# Minibinder design against an Actinomycetes carrier domain

A surface that mixes greasy and charged side chains is an awkward one to cover, because burying the first kind risks stripping water from the second. The site on this Actinomycetes carrier domain-containing protein is such a surface: a helix rich in valine and leucine, bordered by acids and bases. Every structure and binding effect described here is computed, and none is measured.

Target sequence: MTDTEDLTYRDIADTFNRHFPDFAAEVDESTSFDDLDLDSLVLVELSVVLLKQYGVRLAEDDMVDARDFRTLAALVNERRRSRPTRAAG

Starting binder, 92 residues: EARALTADDAEELLSALRPIYRRYSDKGKTIKDIIYIIARIITRAAFTGASTSTVTSRIADVIDRSPDDEEARLVATFFRDRVDDLLDRRDR

Here is the predicted structure of the unmutated complex.
């Protein structure tokens, strides 16, 4: 019911470009982090940006394993739906 | 005078780390490893709401456990000072 209007790869890419303007990345559906030469530190920085913007906690391994903006968007959507801090007692 | 490290604090600190991290080549592996460890400390603090004093203490542990690599110790000391600057801003 809520699965069709979650974040897209474009939402994540827009966030990335806002916070990392030096990359000036043109991101499409297939763009990977390797395509942009994103190193581990940039990925860790992005995880903090996503925490600020969407309230999700993504470990370094989550970021590395996602490999691209499309998969990352899907992971963020999954984590937003099941965030541990939202669990009622 | 500790306060919870916020995601804004973490982003500011990580942004300061990034140009240093990018400057080092593969020959500077030890320095890049230290910077990455510090970045993980900062990120985990933001995830858990740990205090700025906890971050400072953990960076000091990194310095104490580093091998005899003066440059690595200078980088770690630099970031401890940046955390102290964040504490100072809280006063203002």
């Amino acid at each position: 019911m809520t699965d069709t209007e979650d974040l897209t790869y474009r939402d994540i890419a827009d966030t990335f470009n806002r916070h990392f303007p030096d990359f000036a990345a043109e991101v499409d559906e297939s763009t990977s982090f390797d395509d942009l030469d994103l190193d581990s530190l940039v990925l860790v920085e992005l995880s903090v940006v996503l925490l600020k913007q969407y309230g999700v906690r993504l470990a370094e391994d989550d970021m590395v394993d996602a490999r691209d903006f499309r998969t990352l968007a899907a992971l963020v959507n999954e984590r937003r739906r099941s965030r541990p801090t939202r669990a009622a007692g | 005078e500790a306060r919870a490290l916020t995601a804004d604090d973490a982003e500011e600190l990580l942004s300061a780390l990034r140009p240093i991290y990018r400057r080092y080549s593969d020959k500077g592996k030890t320095i890049k490893d230290i910077i990455y460890i510090i970045a993980r400390i900062i990120t985990r603090a933001a995830f858990t709401g740990a205090s700025t004093s906890t971050v400072t203490s953990r960076i000091a542990d990194v310095i104490d456990r580093s091998p005899d690599d003066e440059e690595a110790r200078l980088v770690a000391t630099f970031f401890r000072d940046r955390v102290d600057d964040l504490l100072d801003r809280r006063d203002r």

The binder meets the site with its first two helices. Each candidate carries mutations in the binder and is compared with the template, the best design up to that point.

## 1. Y21Q

The Y21Q candidate is predicted to be neither stronger nor weaker than the template. Y21, on helix 1, lies against target D39 and L41, while glutamine keeps only L41. The ring and its contact with D39 appear dispensable. The template stays.

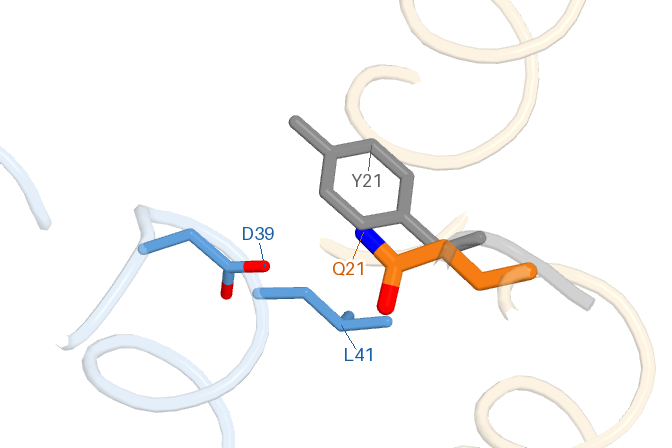
Y21Q near target D39 and L41, with the old side chain gray, the new one orange and target residues blue. Only one of the repeated predictions is pictured each time, with dashes for its possible hydrogen bonds; some don't hold up in repeat predictions, and the text doesn't count them.

## 2. Y21H

Y21H is modelled as neutral for binding. Histidine also keeps target L41 and gives up D39, and binder Y36 now touches L41 too. A smaller ring seems to serve equally well, and tyrosine is retained.

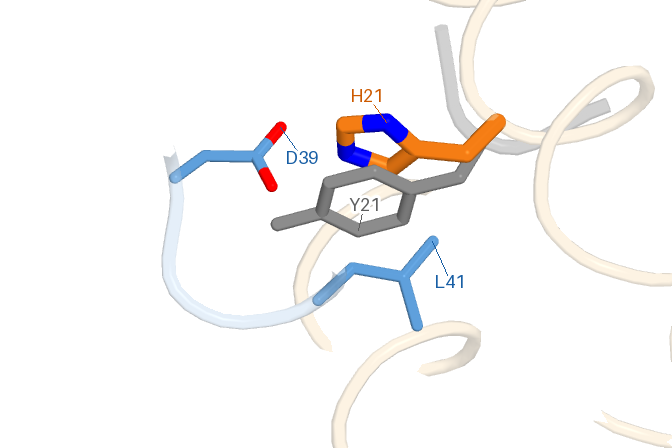
Y21H beside target D39 and L41.

## 3. L14D + T43V

L14D + T43V greatly loosens the predicted grip, leaving no reliable bound arrangement. In the template, L14 on helix 1 covers target V44, E45 and V48, and T43 on helix 2 meets V44 and V48. Burying aspartate among valines and beside a glutamate is plausibly costly, but neither mutation is tested alone. Both are dropped.

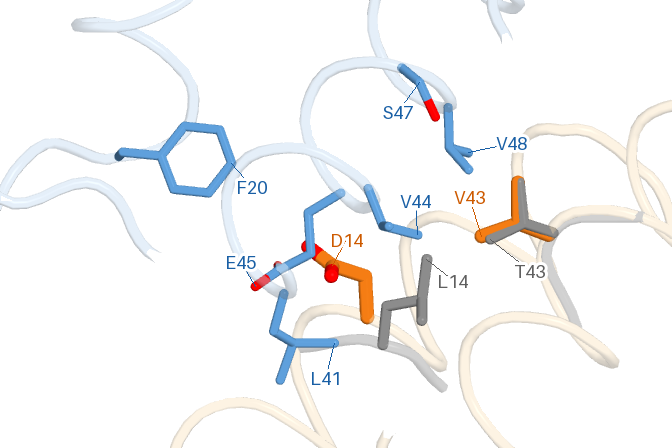
L14D + T43V laid onto the template's pose, with target F20, L41, V44, E45, S47 and V48.

## 4. A7N

A7N weakens computed binding. A7, early in helix 1, rests against target K52, whereas asparagine only grazes V48, L51 and K52. Binder A10 loses target V48, and binder R18 gains target V42. Asparagine's low helix propensity may contribute to the poorer fit. Alanine stays.

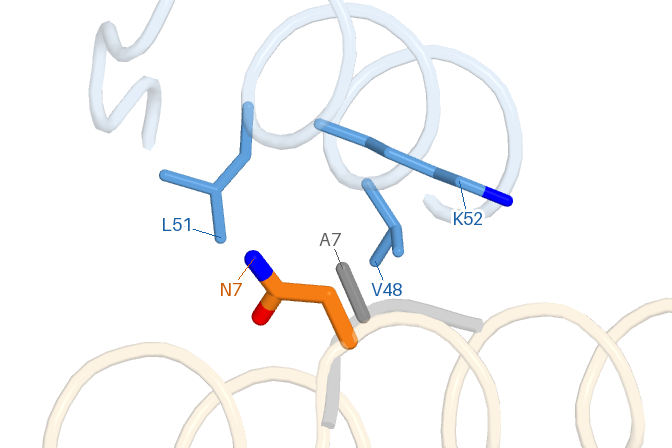
A7N with target V48, L51 and K52.

## 5. A39L

With A39L installed, the binder is expected to be inferior. A39 on helix 2 only brushes target L41 and V44. Leucine settles against L41, as does binder R18, but binder E11 loses its hydrogen bond to target H19 and R18 no longer lies along target E45. The extra bulk may displace helix 1, so a new hydrophobic contact need not be a net gain. The mutation is dropped.

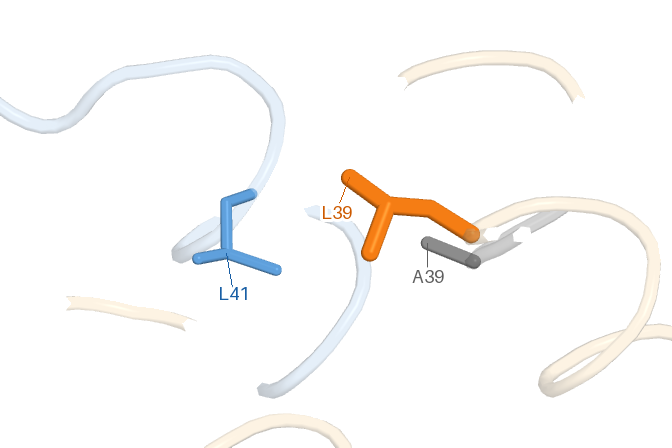
A39L next to target L41.

## 6. F47L

F47L seems not to matter for predicted binding. F47 on helix 2 touches target L51, R57 and L58. Leucine keeps only R57, including the backbone hydrogen bond, which needs no particular side chain. The ring's wider reach apparently adds little. The template is unchanged.

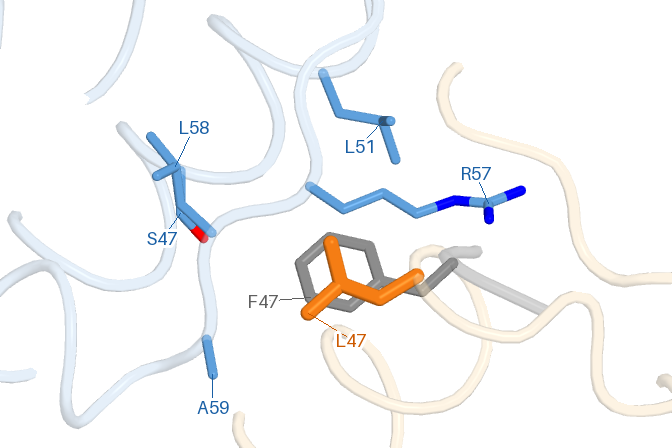
F47L among target S47, L51, R57, L58 and A59.

## 7. R40E

The R40E candidate is predicted to be much the weaker binder, with no dependable placement on the target. R40 on helix 2 forms a salt bridge with target E60. Reversing the charge puts acid against acid, and repulsion is the likely cause. Arginine stays.

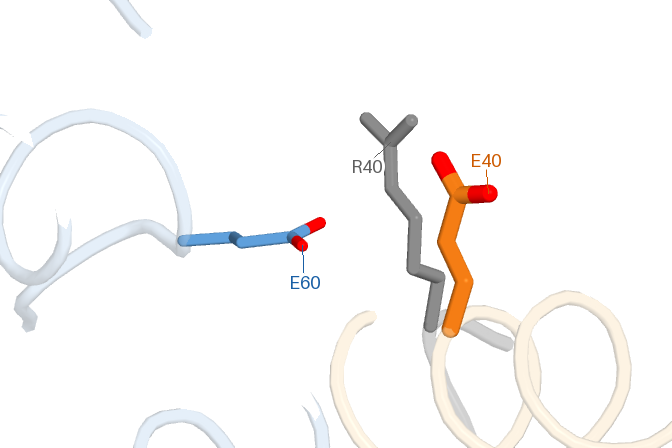
R40E opposite target E60.

## 8. A7I

A7I is computed to be neutral. Isoleucine adds target L51 to alanine's contact with K52, but binder A10 loses target V48 and binder E11 loses its hydrogen bond to target H19. Gain and losses may cancel, and the mutation is not kept.

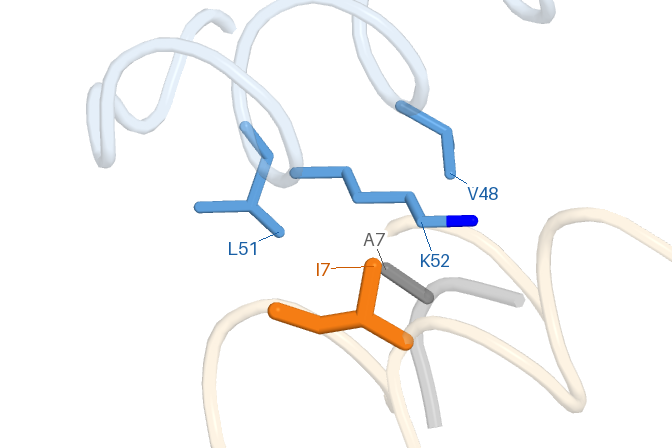
A7I facing target V48, L51 and K52.

## 9. T43M

T43M tightens the modelled grip. Methionine touches the same target residues as threonine, V44 and V48. Its longer, flexible, nonpolar side chain probably covers the valines more snugly and avoids burying a hydroxyl. This candidate becomes the template.

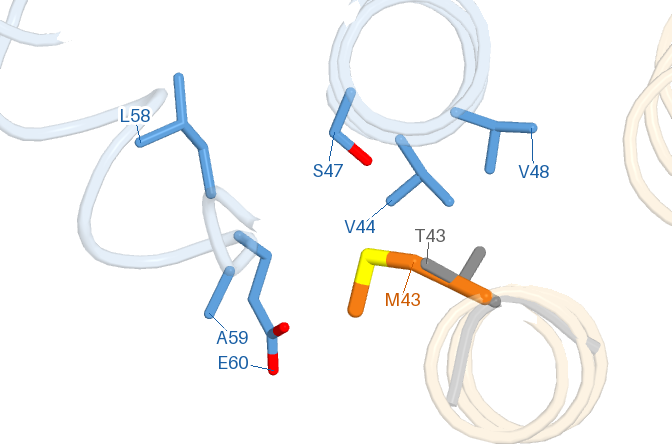
T43M with target V44, S47, V48, L58, A59 and E60.

## 10. E11K + R18K

E11K + R18K sharply weakens predicted binding, and no convincing complex forms. In the template, E11 hydrogen-bonds to target H19 and pairs with K52. R18, also on helix 1, lies against target F20 and E45 and forms a salt bridge with the latter. One mutation reverses a charge and the other shortens a basic side chain, but this candidate cannot separate their effects. Neither is kept.

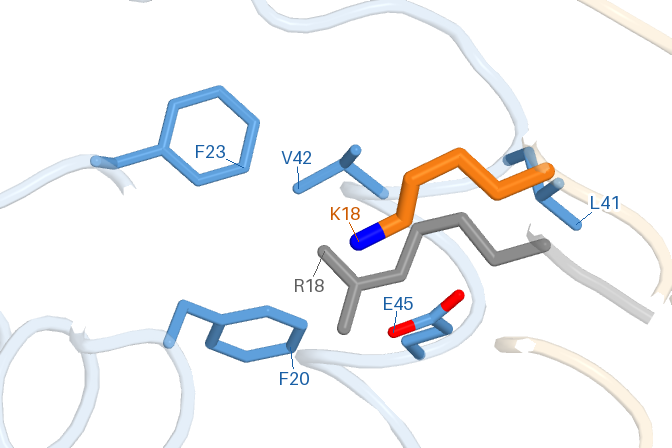
R18K with target F20, F23, L41, V42 and E45.

## 11. A7Q

With A7Q installed, the binder is expected to be equivalent. Alanine in the current template touches target L51 and K52, and so does glutamine. Binder F47 gains target A59, while binder A10 loses target V48. A polar side chain can evidently fit here, and the template stays.

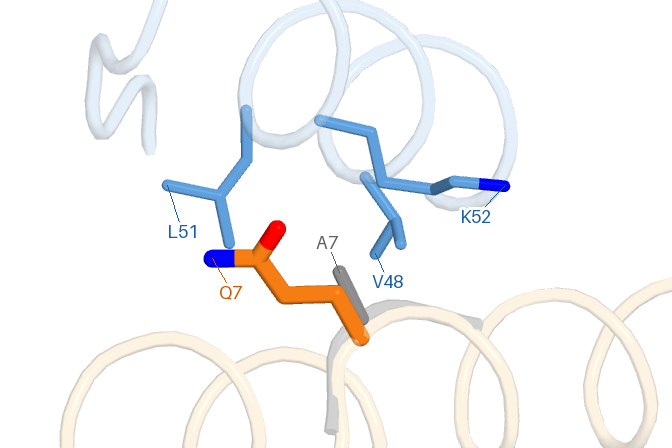
A7Q alongside target V48, L51 and K52.

## 12. E11K

E11K seems to hurt predicted binding severely, with no trustworthy docked structure. Lysine replaces the acid that engages target H19 and K52, and probably repels K52. This mutation suffices to account for candidate 10, leaving the effect of R18K unknown. It is discarded.

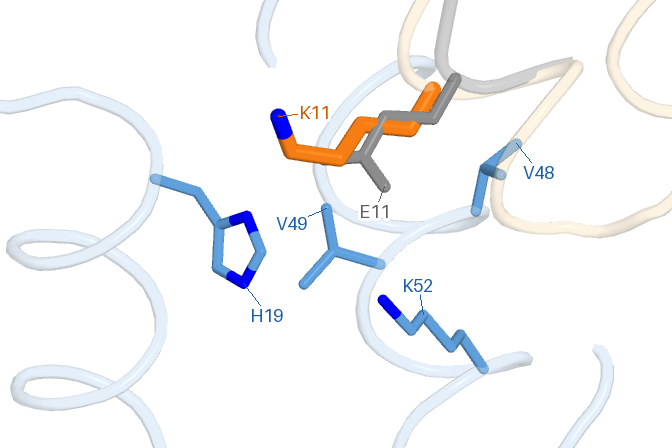
E11K near target H19, V48, V49 and K52.

## 13. A7M

The A7M candidate is modelled as far weaker, and its position on the target is uncertain. Alanine's contacts with target L51 and K52 do not explain this, since both isoleucine and the similarly long glutamine are tolerated. Alanine stays.

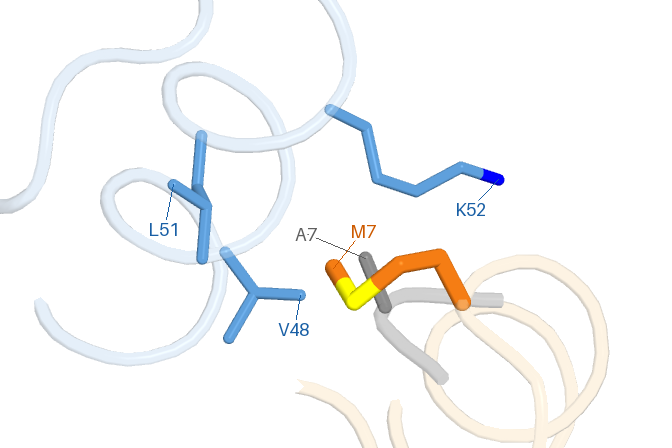
A7M with target V48, L51 and K52.

## 14. A7V + E11L

A7V + E11L is predicted to stabilize binding. Valine keeps alanine's contacts with target L51 and K52. Leucine trades the hydrogen bond and salt bridge of E11 for packing against target H19, V48 and V49. Binder I35 and A39 gain target L41, while binder A10, L14 and R18 lose packing with target V48, V44 and E45, respectively.

Covering the target's valines may repay the lost polar bonds, and leucine, unlike lysine, brings no positive charge toward target K52. Neither mutation is isolated, so the credit belongs to the pair. Both enter the template.

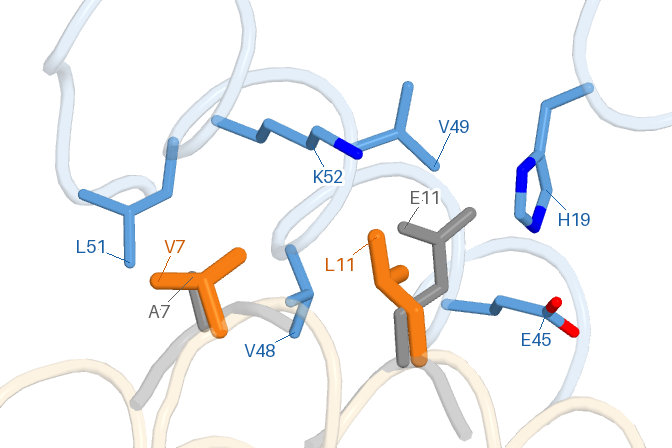
A7V + E11L with target H19, E45, V48, V49, L51 and K52.

## 15. S15P

S15P leaves the computed grip as it was. Serine on helix 1 scarcely reaches target E45. Proline sits against it, while binder A39 loses target L41. Proline usually strains a helix, yet no net cost appears here. Serine is retained.

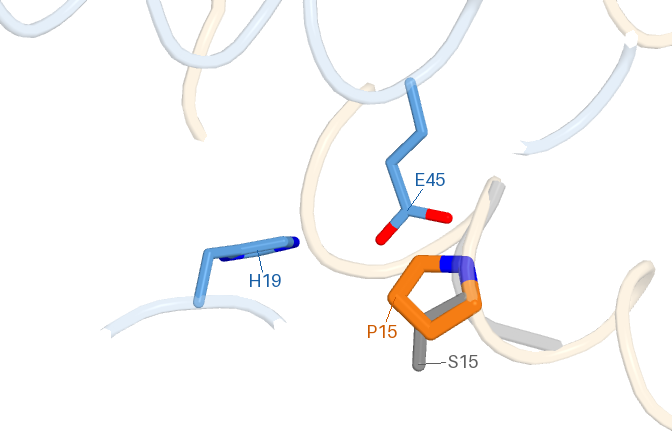
S15P near target H19 and E45.

## 16. R89E

R89E strengthens predicted binding. Position 89 is on helix 4, where neither arginine nor glutamate has a lasting contact with the target, so the contacts do not explain the gain. The mutation is kept.

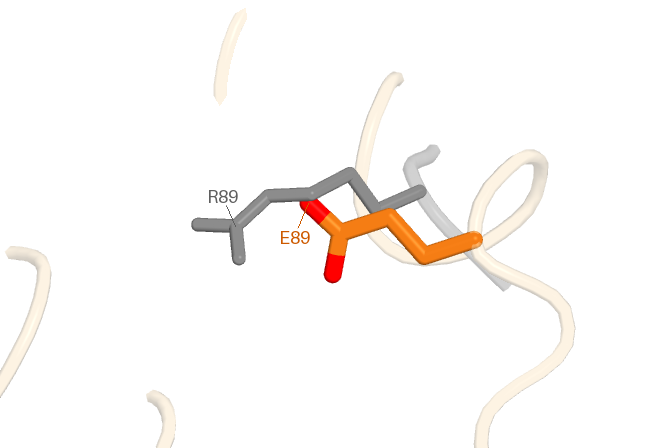
R89E, with no target residue close enough to be drawn.

## The resulting design

Candidate 16 is the best overall, carrying A7V + E11L + T43M + R89E. It is predicted to bind far better than the starting design, through a confidently modelled interface.

Final sequence: EARALTVDDALELLSALRPIYRRYSDKGKTIKDIIYIIARIIMRAAFTGASTSTVTSRIADVIDRSPDDEEARLVATFFRDRVDDLLDERDR

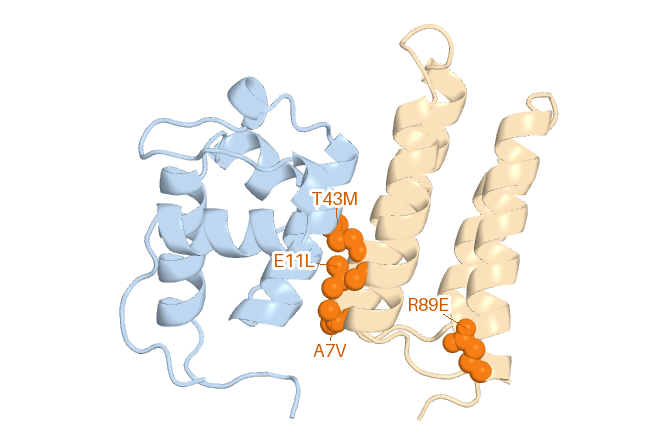
The final complex, with the target pale blue, the binder pale orange and the mutated side chains as orange spheres.

## What this target wants

The predictions favor nonpolar cover over target V44, V48 and V49, supplied by binder L11, L14, Y36 and M43. Methionine is preferred to threonine at binder position 43, and leucine at 11 is favored together with valine at 7.

Around that core, the models place complementary charges: binder R40 and R44 at target E60, R18 at target E45, and D8 at target K52. Of these, only R40 is tested alone. Binder position 21 accepts tyrosine, glutamine or histidine against target L41, and position 47 accepts phenylalanine or leucine, with its backbone hydrogen bond to target R57 intact.

The predictions disfavor like charges facing each other, as with glutamate at binder position 40 or lysine at 11. They also argue against leucine at 39, asparagine or methionine at 7, and the L14D + T43V combination.